Scientist: A lone tryptophan stands out among the many small and polar residues of this mostly helical site. The target is a carrier domain-containing protein from Micromonosporaceae, and the binder is a nanobody.

The target sequence is: MVTLSLGGCMTATWNDSFVQALREQLPELPGEDVLTPATDLYELGLDSLRSVQLLLALEDAWDISIPDDMLTADTFRTPGSIWTLVQTVDAQQHQASRDS

The starting nanobody is: QVQLQESGGGLVQPGGSLRLSCAASGSIFRNSNMGWYRQDPGKGRELVALINTDGITLYAGSVKGRFTISRDNAKNTVYLEMSSLKPEDTAVYYCNALRVISLRNADFFWGQGTQVTVSS

In silico complex, binder last:
């Protein structure tokens, strides 16, 4: 992840590992210049099977367990929603060790 | 230190509506993903809704279509509009701010909680 400084605030976007997990499931994923938080992944070929495979890859990569109640179709529609969920669960499940 | 203050909880009848607010101090709000969690008696704290800095929202399946999260960056405030409330929604609701600096470097802040009770 590259931290960006934008007009007096710090903004963080997703990291390379997240993009690589998406790319493994979506061969038509556009390059970093075109991929946005609002990109519709279903239009790029994400389906039920690939969503499960993506979930498992993300859980393994971040060592997290995403709550089943958060696994909705809306969650997987965009990189922004997936990344927001991953960041939140990662922080929550590793809160005691966040300084490491 | 960032301080999160929830308000708007209370007693409401089934089918009713309630609006929770969470005010944050400082500029961290604008760079934070904001969220609402709830804790049932005898259970762990569960994620209810999230809204990132770009306004992208997520909801737990159990509240989807009934709850709406929104943010007002000018007021450093996040809201949870709750409708069609059910007794199962009874819980202490906690506001959360997640400021992400890098992959394992994040500030994770909790409010004090506000009680929502859905009962006839």

Colleague: Every structure and outcome here is computed, and none is measured. Mutations are always in the nanobody, whose numbering runs sequentially along the chain instead of following an antibody scheme.

Scientist: What does L50R in CDR2 do?

Colleague: The modelled interface deteriorates sharply. The leucine rests against the target's T84, L85 and T88, and with arginine the nanobody cannot be placed reliably. That patch of methyl groups and leucine probably offers nothing to compensate a buried charge.

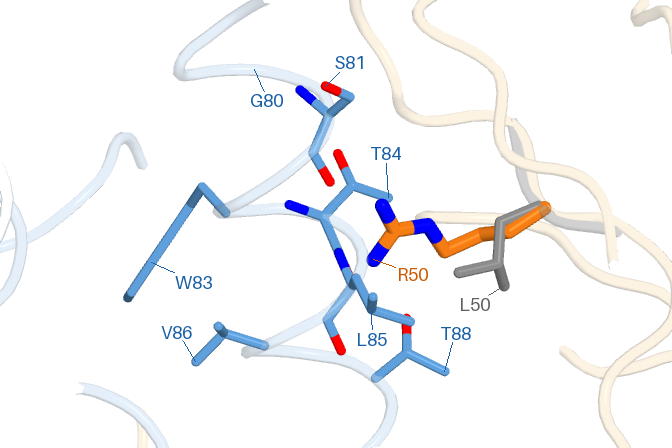
L50R laid onto the starting pose, with the old side chain gray, the new one orange and target residues, including T84, L85 and T88, blue. Dashes in these pictures mark polar contacts in a single prediction; only those that persist from model to model count as bonds in the text.

Scientist: And I56Y, also in CDR2?

Colleague: It comes out far behind in the prediction. Isoleucine fits against the target's G80 and S81, whereas tyrosine lies against target P37 instead. The ring may be too bulky for the close approach that a helical glycine allows.

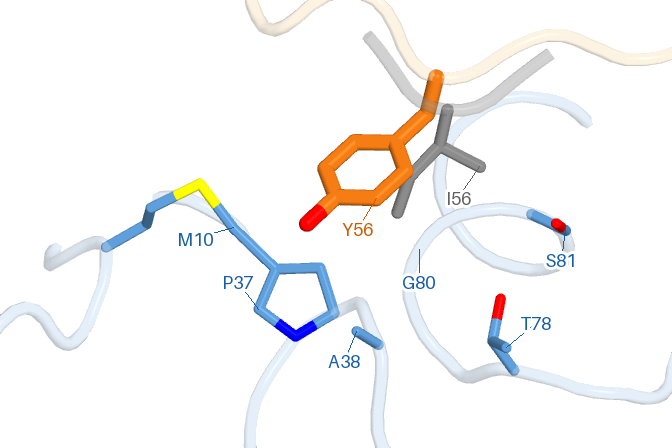
I56Y with target residues P37, G80 and S81.

Scientist: How does L98F+V100T in CDR3 fare?

Colleague: It is predicted to impair binding severely. F98 touches the target's Q87, T88 and A91, as the leucine does. T100 hydrogen-bonds to target Q87, which valine only grazes, while binder N33 loses its bond to that glutamine. The backbone of binder A106 gains a bond to target Q95. These contacts don't explain so large a drop.

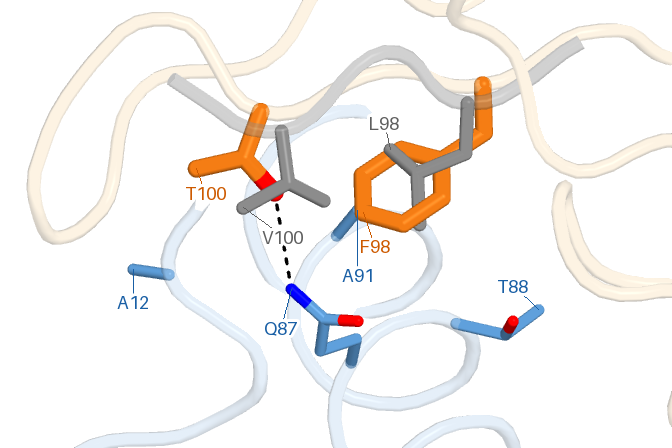
L98F+V100T with target residues Q87, T88 and A91.

Scientist: What about I56V+A106L, spanning CDR2 and CDR3?

Colleague: The modelled interaction gets weaker. Valine, one carbon shorter, keeps target S81 but loses G80. L106 leans on the target's Q87, where alanine only brushes the target's R98. Poorer coverage of the glycine is a plausible cost, though either mutation could be responsible.

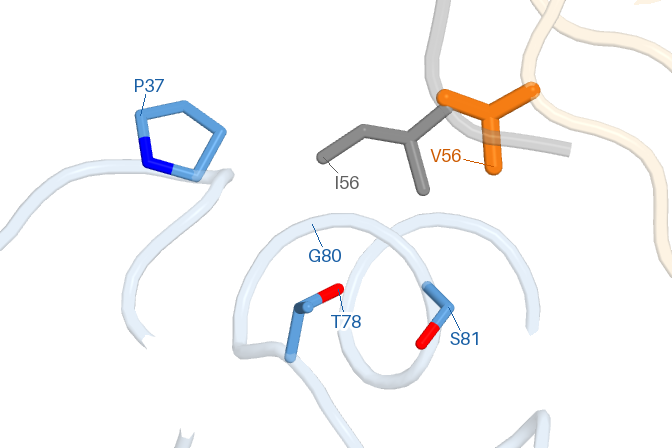
I56V with target residues G80 and S81.

Scientist: What happens with R104H+N105D in CDR3?

Colleague: The modelled interface improves, and this becomes the working design. R104 gives up a salt bridge with target D90, N105 gives up a glancing contact with target R98, and neither replacement touches the target consistently. The contacts therefore don't account for the gain. The loop becomes less positive, which might matter, but the two mutations aren't separated.

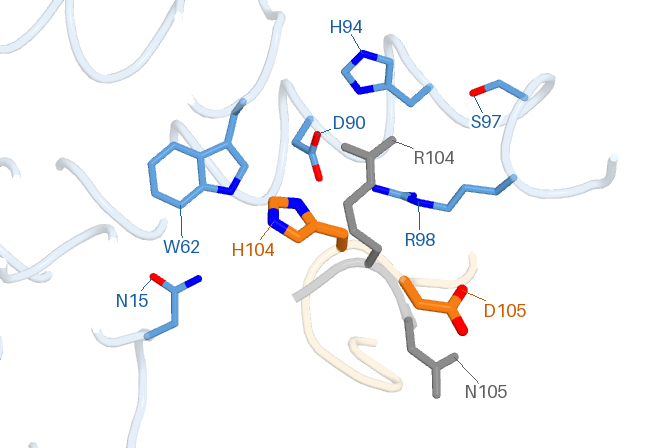
R104H+N105D with target residues D90, H94 and R98.

Scientist: And L58F in CDR2 with two CDR3 mutations, as L58F+A106F+F108S?

Colleague: That mutant falls far behind in the prediction, with no dependable binding arrangement. In the working design, L58 nestles among the target's T75, S81 and T84, F108 covers target A91 and Q92, and A106 has no stable partner. A ring at 58 could crowd its niche, but the other mutations may contribute too.

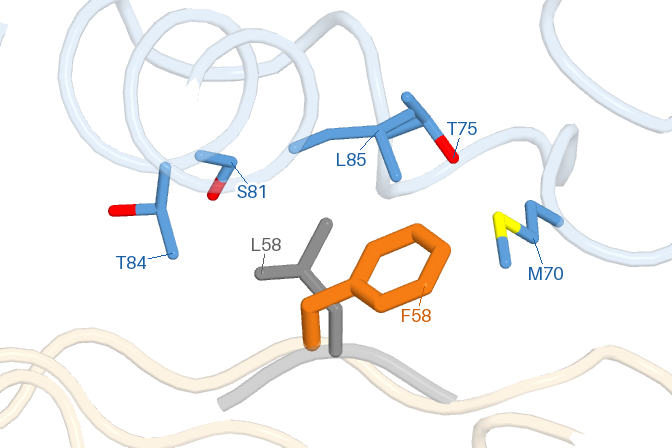
L58F with target residues T75, S81 and T84.

Scientist: How about L50Y+Y59F+H104N, across CDR2 and CDR3?

Colleague: The modelled interaction gets much weaker, and the nanobody's placement becomes uncertain. Beforehand, L50 sits against target L85 and T88, Y59 skims target D69, M70 and T72, and H104 has no lasting contact. I suspect tyrosine is too large for the space at 50, although this mutant doesn't isolate it.

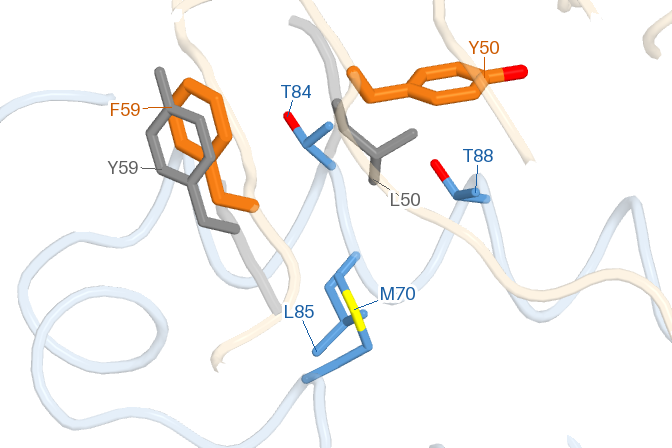
L50Y+Y59F with target residues M70, T84, L85 and T88.

Scientist: What does L50I+L98T do in those same loops?

Colleague: The prediction is essentially unchanged, so the working design stays. I50 keeps the target's L85 and T88 and adds T84. T98 only grazes target T88 and A91, where leucine presses on both and on Q87. Binder L103 gains contact with the site's tryptophan, W62, and binder H104 with target D90 and H94, while binder N33 and Y37 lose hydrogen bonds. Gains and losses may cancel, and a leucine-sized aliphatic side chain appears acceptable at 50.

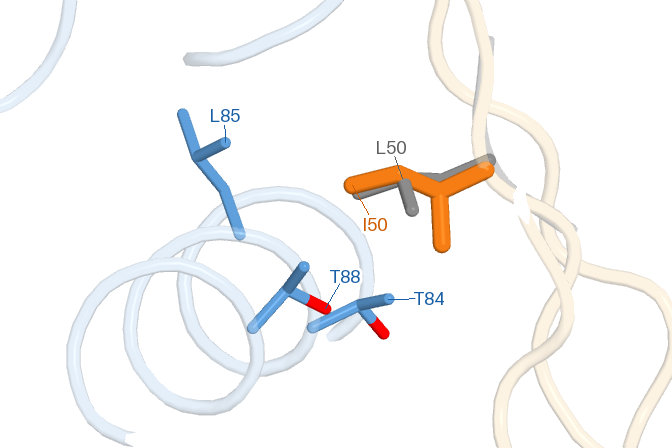
L50I with target residues T84, L85 and T88.

Scientist: And F108N alone, in CDR3?

Colleague: It is predicted to improve binding, and it joins the working design. Phenylalanine lies against the target's A91 and Q92, whereas asparagine hydrogen-bonds to Q92 and Q95 and rests against the latter. An amide can both donate and accept hydrogen bonds, which probably suits these glutamines better than a ring does. Binder N96 also gains a bond to target Q92, the H104 backbone bonds to target D90, and L103 meets target W62, though L98 leaves target Q87.

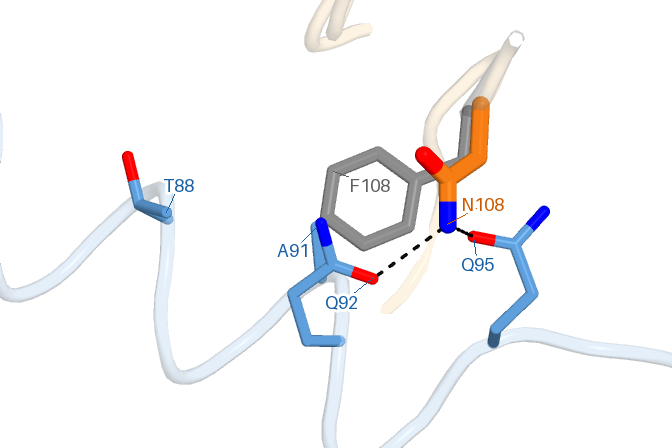
F108N with target residues A91, Q92 and Q95.

Scientist: Where does I56Q+D107W, in CDR2 and CDR3, land?

Colleague: Behind the working design in the prediction. Q56 hydrogen-bonds to the target's T78 and P37 backbone and touches P37 and G80, but gives up isoleucine's contact with S81. W107 lies against target R98, replacing the aspartate's salt bridge with it. Either loss could matter, and new hydrogen bonds may bring little when the same groups could bond to water.

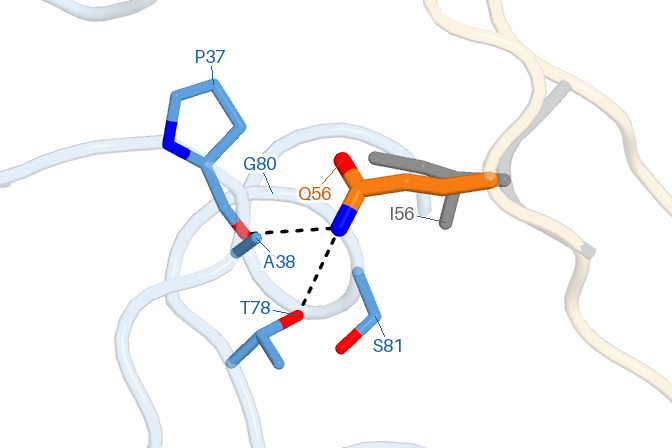
I56Q with target residues P37, T78, G80 and S81.

Scientist: What is the outcome for L50E+L58S+N108L?

Colleague: The modelled interface deteriorates badly, leaving no trustworthy pose. The two CDR2 leucines together cover the target's T75, S81, T84, L85 and T88, while N108 bonds to target Q92 and Q95. The mutant puts polar groups on the packing surface and a hydrocarbon beside the glutamines, so all three may be mismatched.

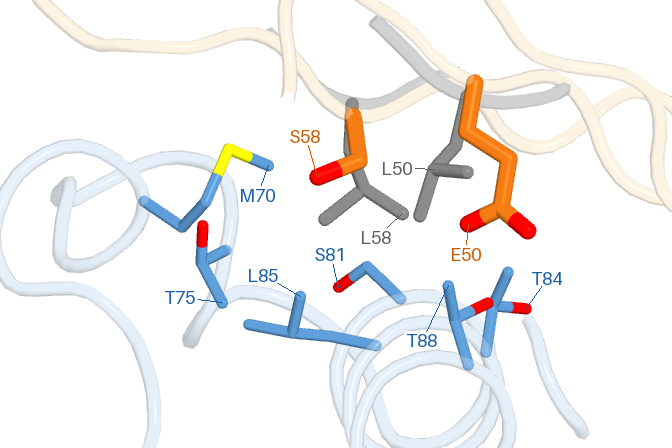
L50E+L58S laid onto the working design's pose, with target residues T75, S81, T84, L85 and T88.

Scientist: And N33S+L98D+N108S, in CDR1 and CDR3?

Colleague: Predicted binding is greatly impaired, and no reliable complex emerges. N33 only skirts the target's T84, Q87 and T88, but L98 sits on target T88 and A91, where a carboxylate would probably be costly. Serine at 108 may also be too short to bridge the glutamines. Their shares of the loss are unknown.

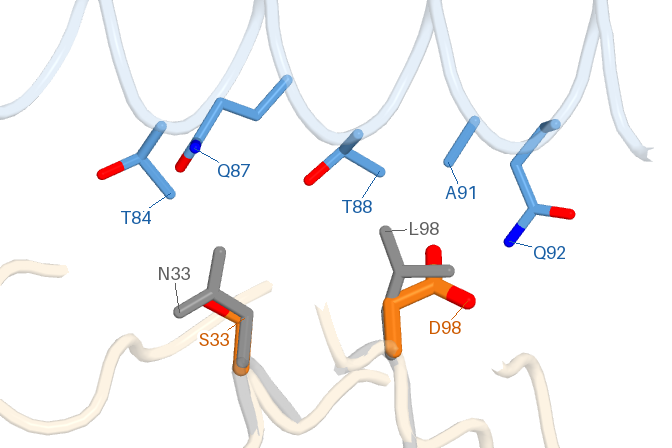
N33S+L98D laid onto the working design's pose, with target residues T84, Q87, T88 and A91.

Scientist: What about R30S in CDR1?

Colleague: It comes out level in the prediction and isn't carried forward. Neither arginine nor serine holds a contact with the target, which fits a position outside the interface.

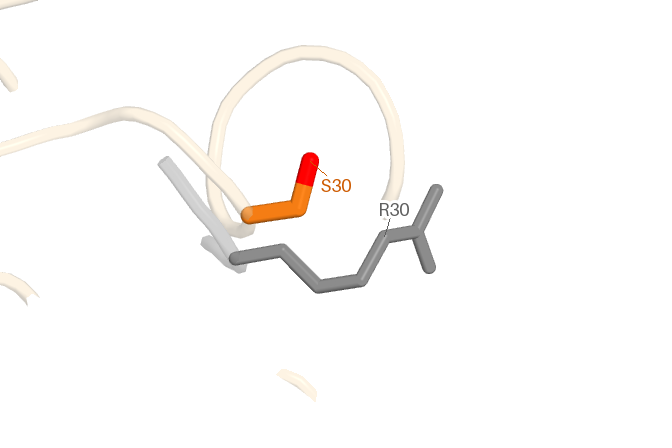
R30S, with no target residue close enough to be drawn.

Scientist: How does V100I+S102G+L103I in CDR3 compare?

Colleague: The modelled interaction gets stronger, and all three enter the working design. I100 rests on target Q87 as valine does. G102 brushes target D90, where serine has no regular partner. I103 only skims the target's N15, W62 and D90, whereas leucine sits against the tryptophan, and binder L98 gains contact with target Q92. Glycine might let the loop settle differently, but the contacts single out no cause.

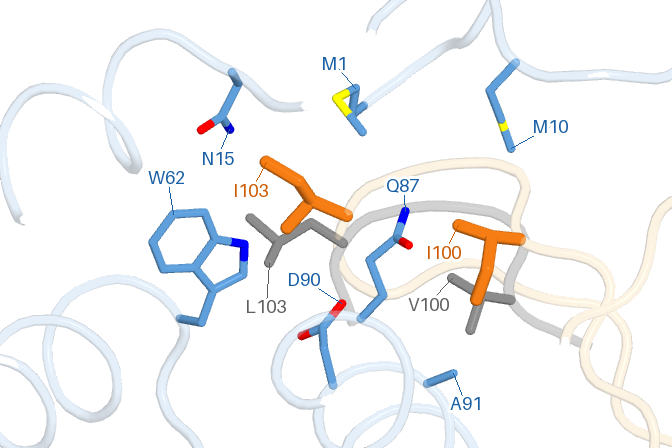
V100I+L103I with target residues N15, W62, Q87 and D90.

Scientist: What does I56M do in CDR2?

Colleague: The modelled interface holds about steady, so isoleucine stays. Methionine trades target G80 for T84 and keeps S81. Binder L58 loses target T84, while binder I103 gains target W62. A flexible nonpolar chain seems to be accommodated where tyrosine's rigid ring is not.

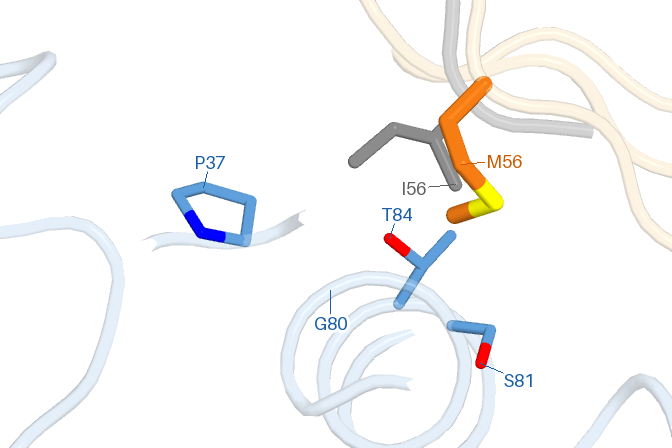
I56M with target residues G80, S81 and T84.

Scientist: And N52T+I101L+N108H, across CDR2 and CDR3?

Colleague: This mutant is predicted to impair binding. T52 touches target T84 without asparagine's hydrogen bond. H108 rests on target A91 and bonds to its backbone, replacing N108's bond to target Q92. Neither residue at 101 engages the target consistently. Binder L50, L58 and A60 also lose contact with target L85, T75 and D69 respectively, suggesting a wider shift that can't be pinned on one mutation.

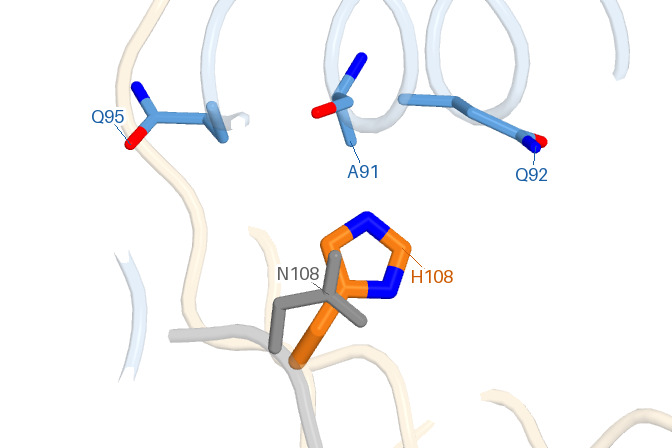
N108H with target residues A91, Q92 and Q95.

Scientist: Which design is best overall?

Colleague: The one carrying V100I+S102G+L103I+R104H+N105D+F108N, all in CDR3. It comes out far ahead of the start in the prediction, with a confidently modelled interface.

Its sequence is: QVQLQESGGGLVQPGGSLRLSCAASGSIFRNSNMGWYRQDPGKGRELVALINTDGITLYAGSVKGRFTISRDNAKNTVYLEMSSLKPEDTAVYYCNALRIIGIHDADNFWGQGTQVTVSS

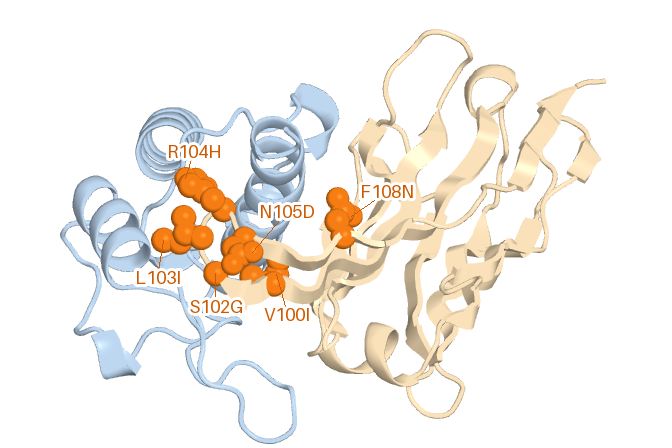
The whole final complex, with the target pale blue, the binder pale orange and side chains that differ from the start as orange spheres.

Scientist: So what does this target want from a binder?

Colleague: The predictions favor medium-sized aliphatic side chains in CDR2: L50 on the target's L85 and T88, I56 on its G80 and S81, and L58 among its T75, S81, T84 and L85. Beside them, N52 hydrogen-bonds to target T84. The framework contributes too, although no mutant tests it. L47 covers target M70, G61 and S62 bond to target D69, K64 pairs with target D74, and Y37 bonds to target Q92.

In CDR3, they favor aliphatic packing from L98 and I100 along the target helix from Q87 to Q92, surrounded by polar contacts. The clearest single gain is a small amide at 108, which joins N96 in bonding to target Q92. H104, introduced together with D105, ends up against target D90 and H94, and the A106 backbone bonds to target Q95. Close packing on the target's tryptophan appears optional.

The predictions argue most directly against arginine at 50 and tyrosine at 56. Less certainly, because the evidence comes from combined mutations, they disfavor acidic or aromatic residues at 50 and 98, and either a ring or a small polar side chain at 58.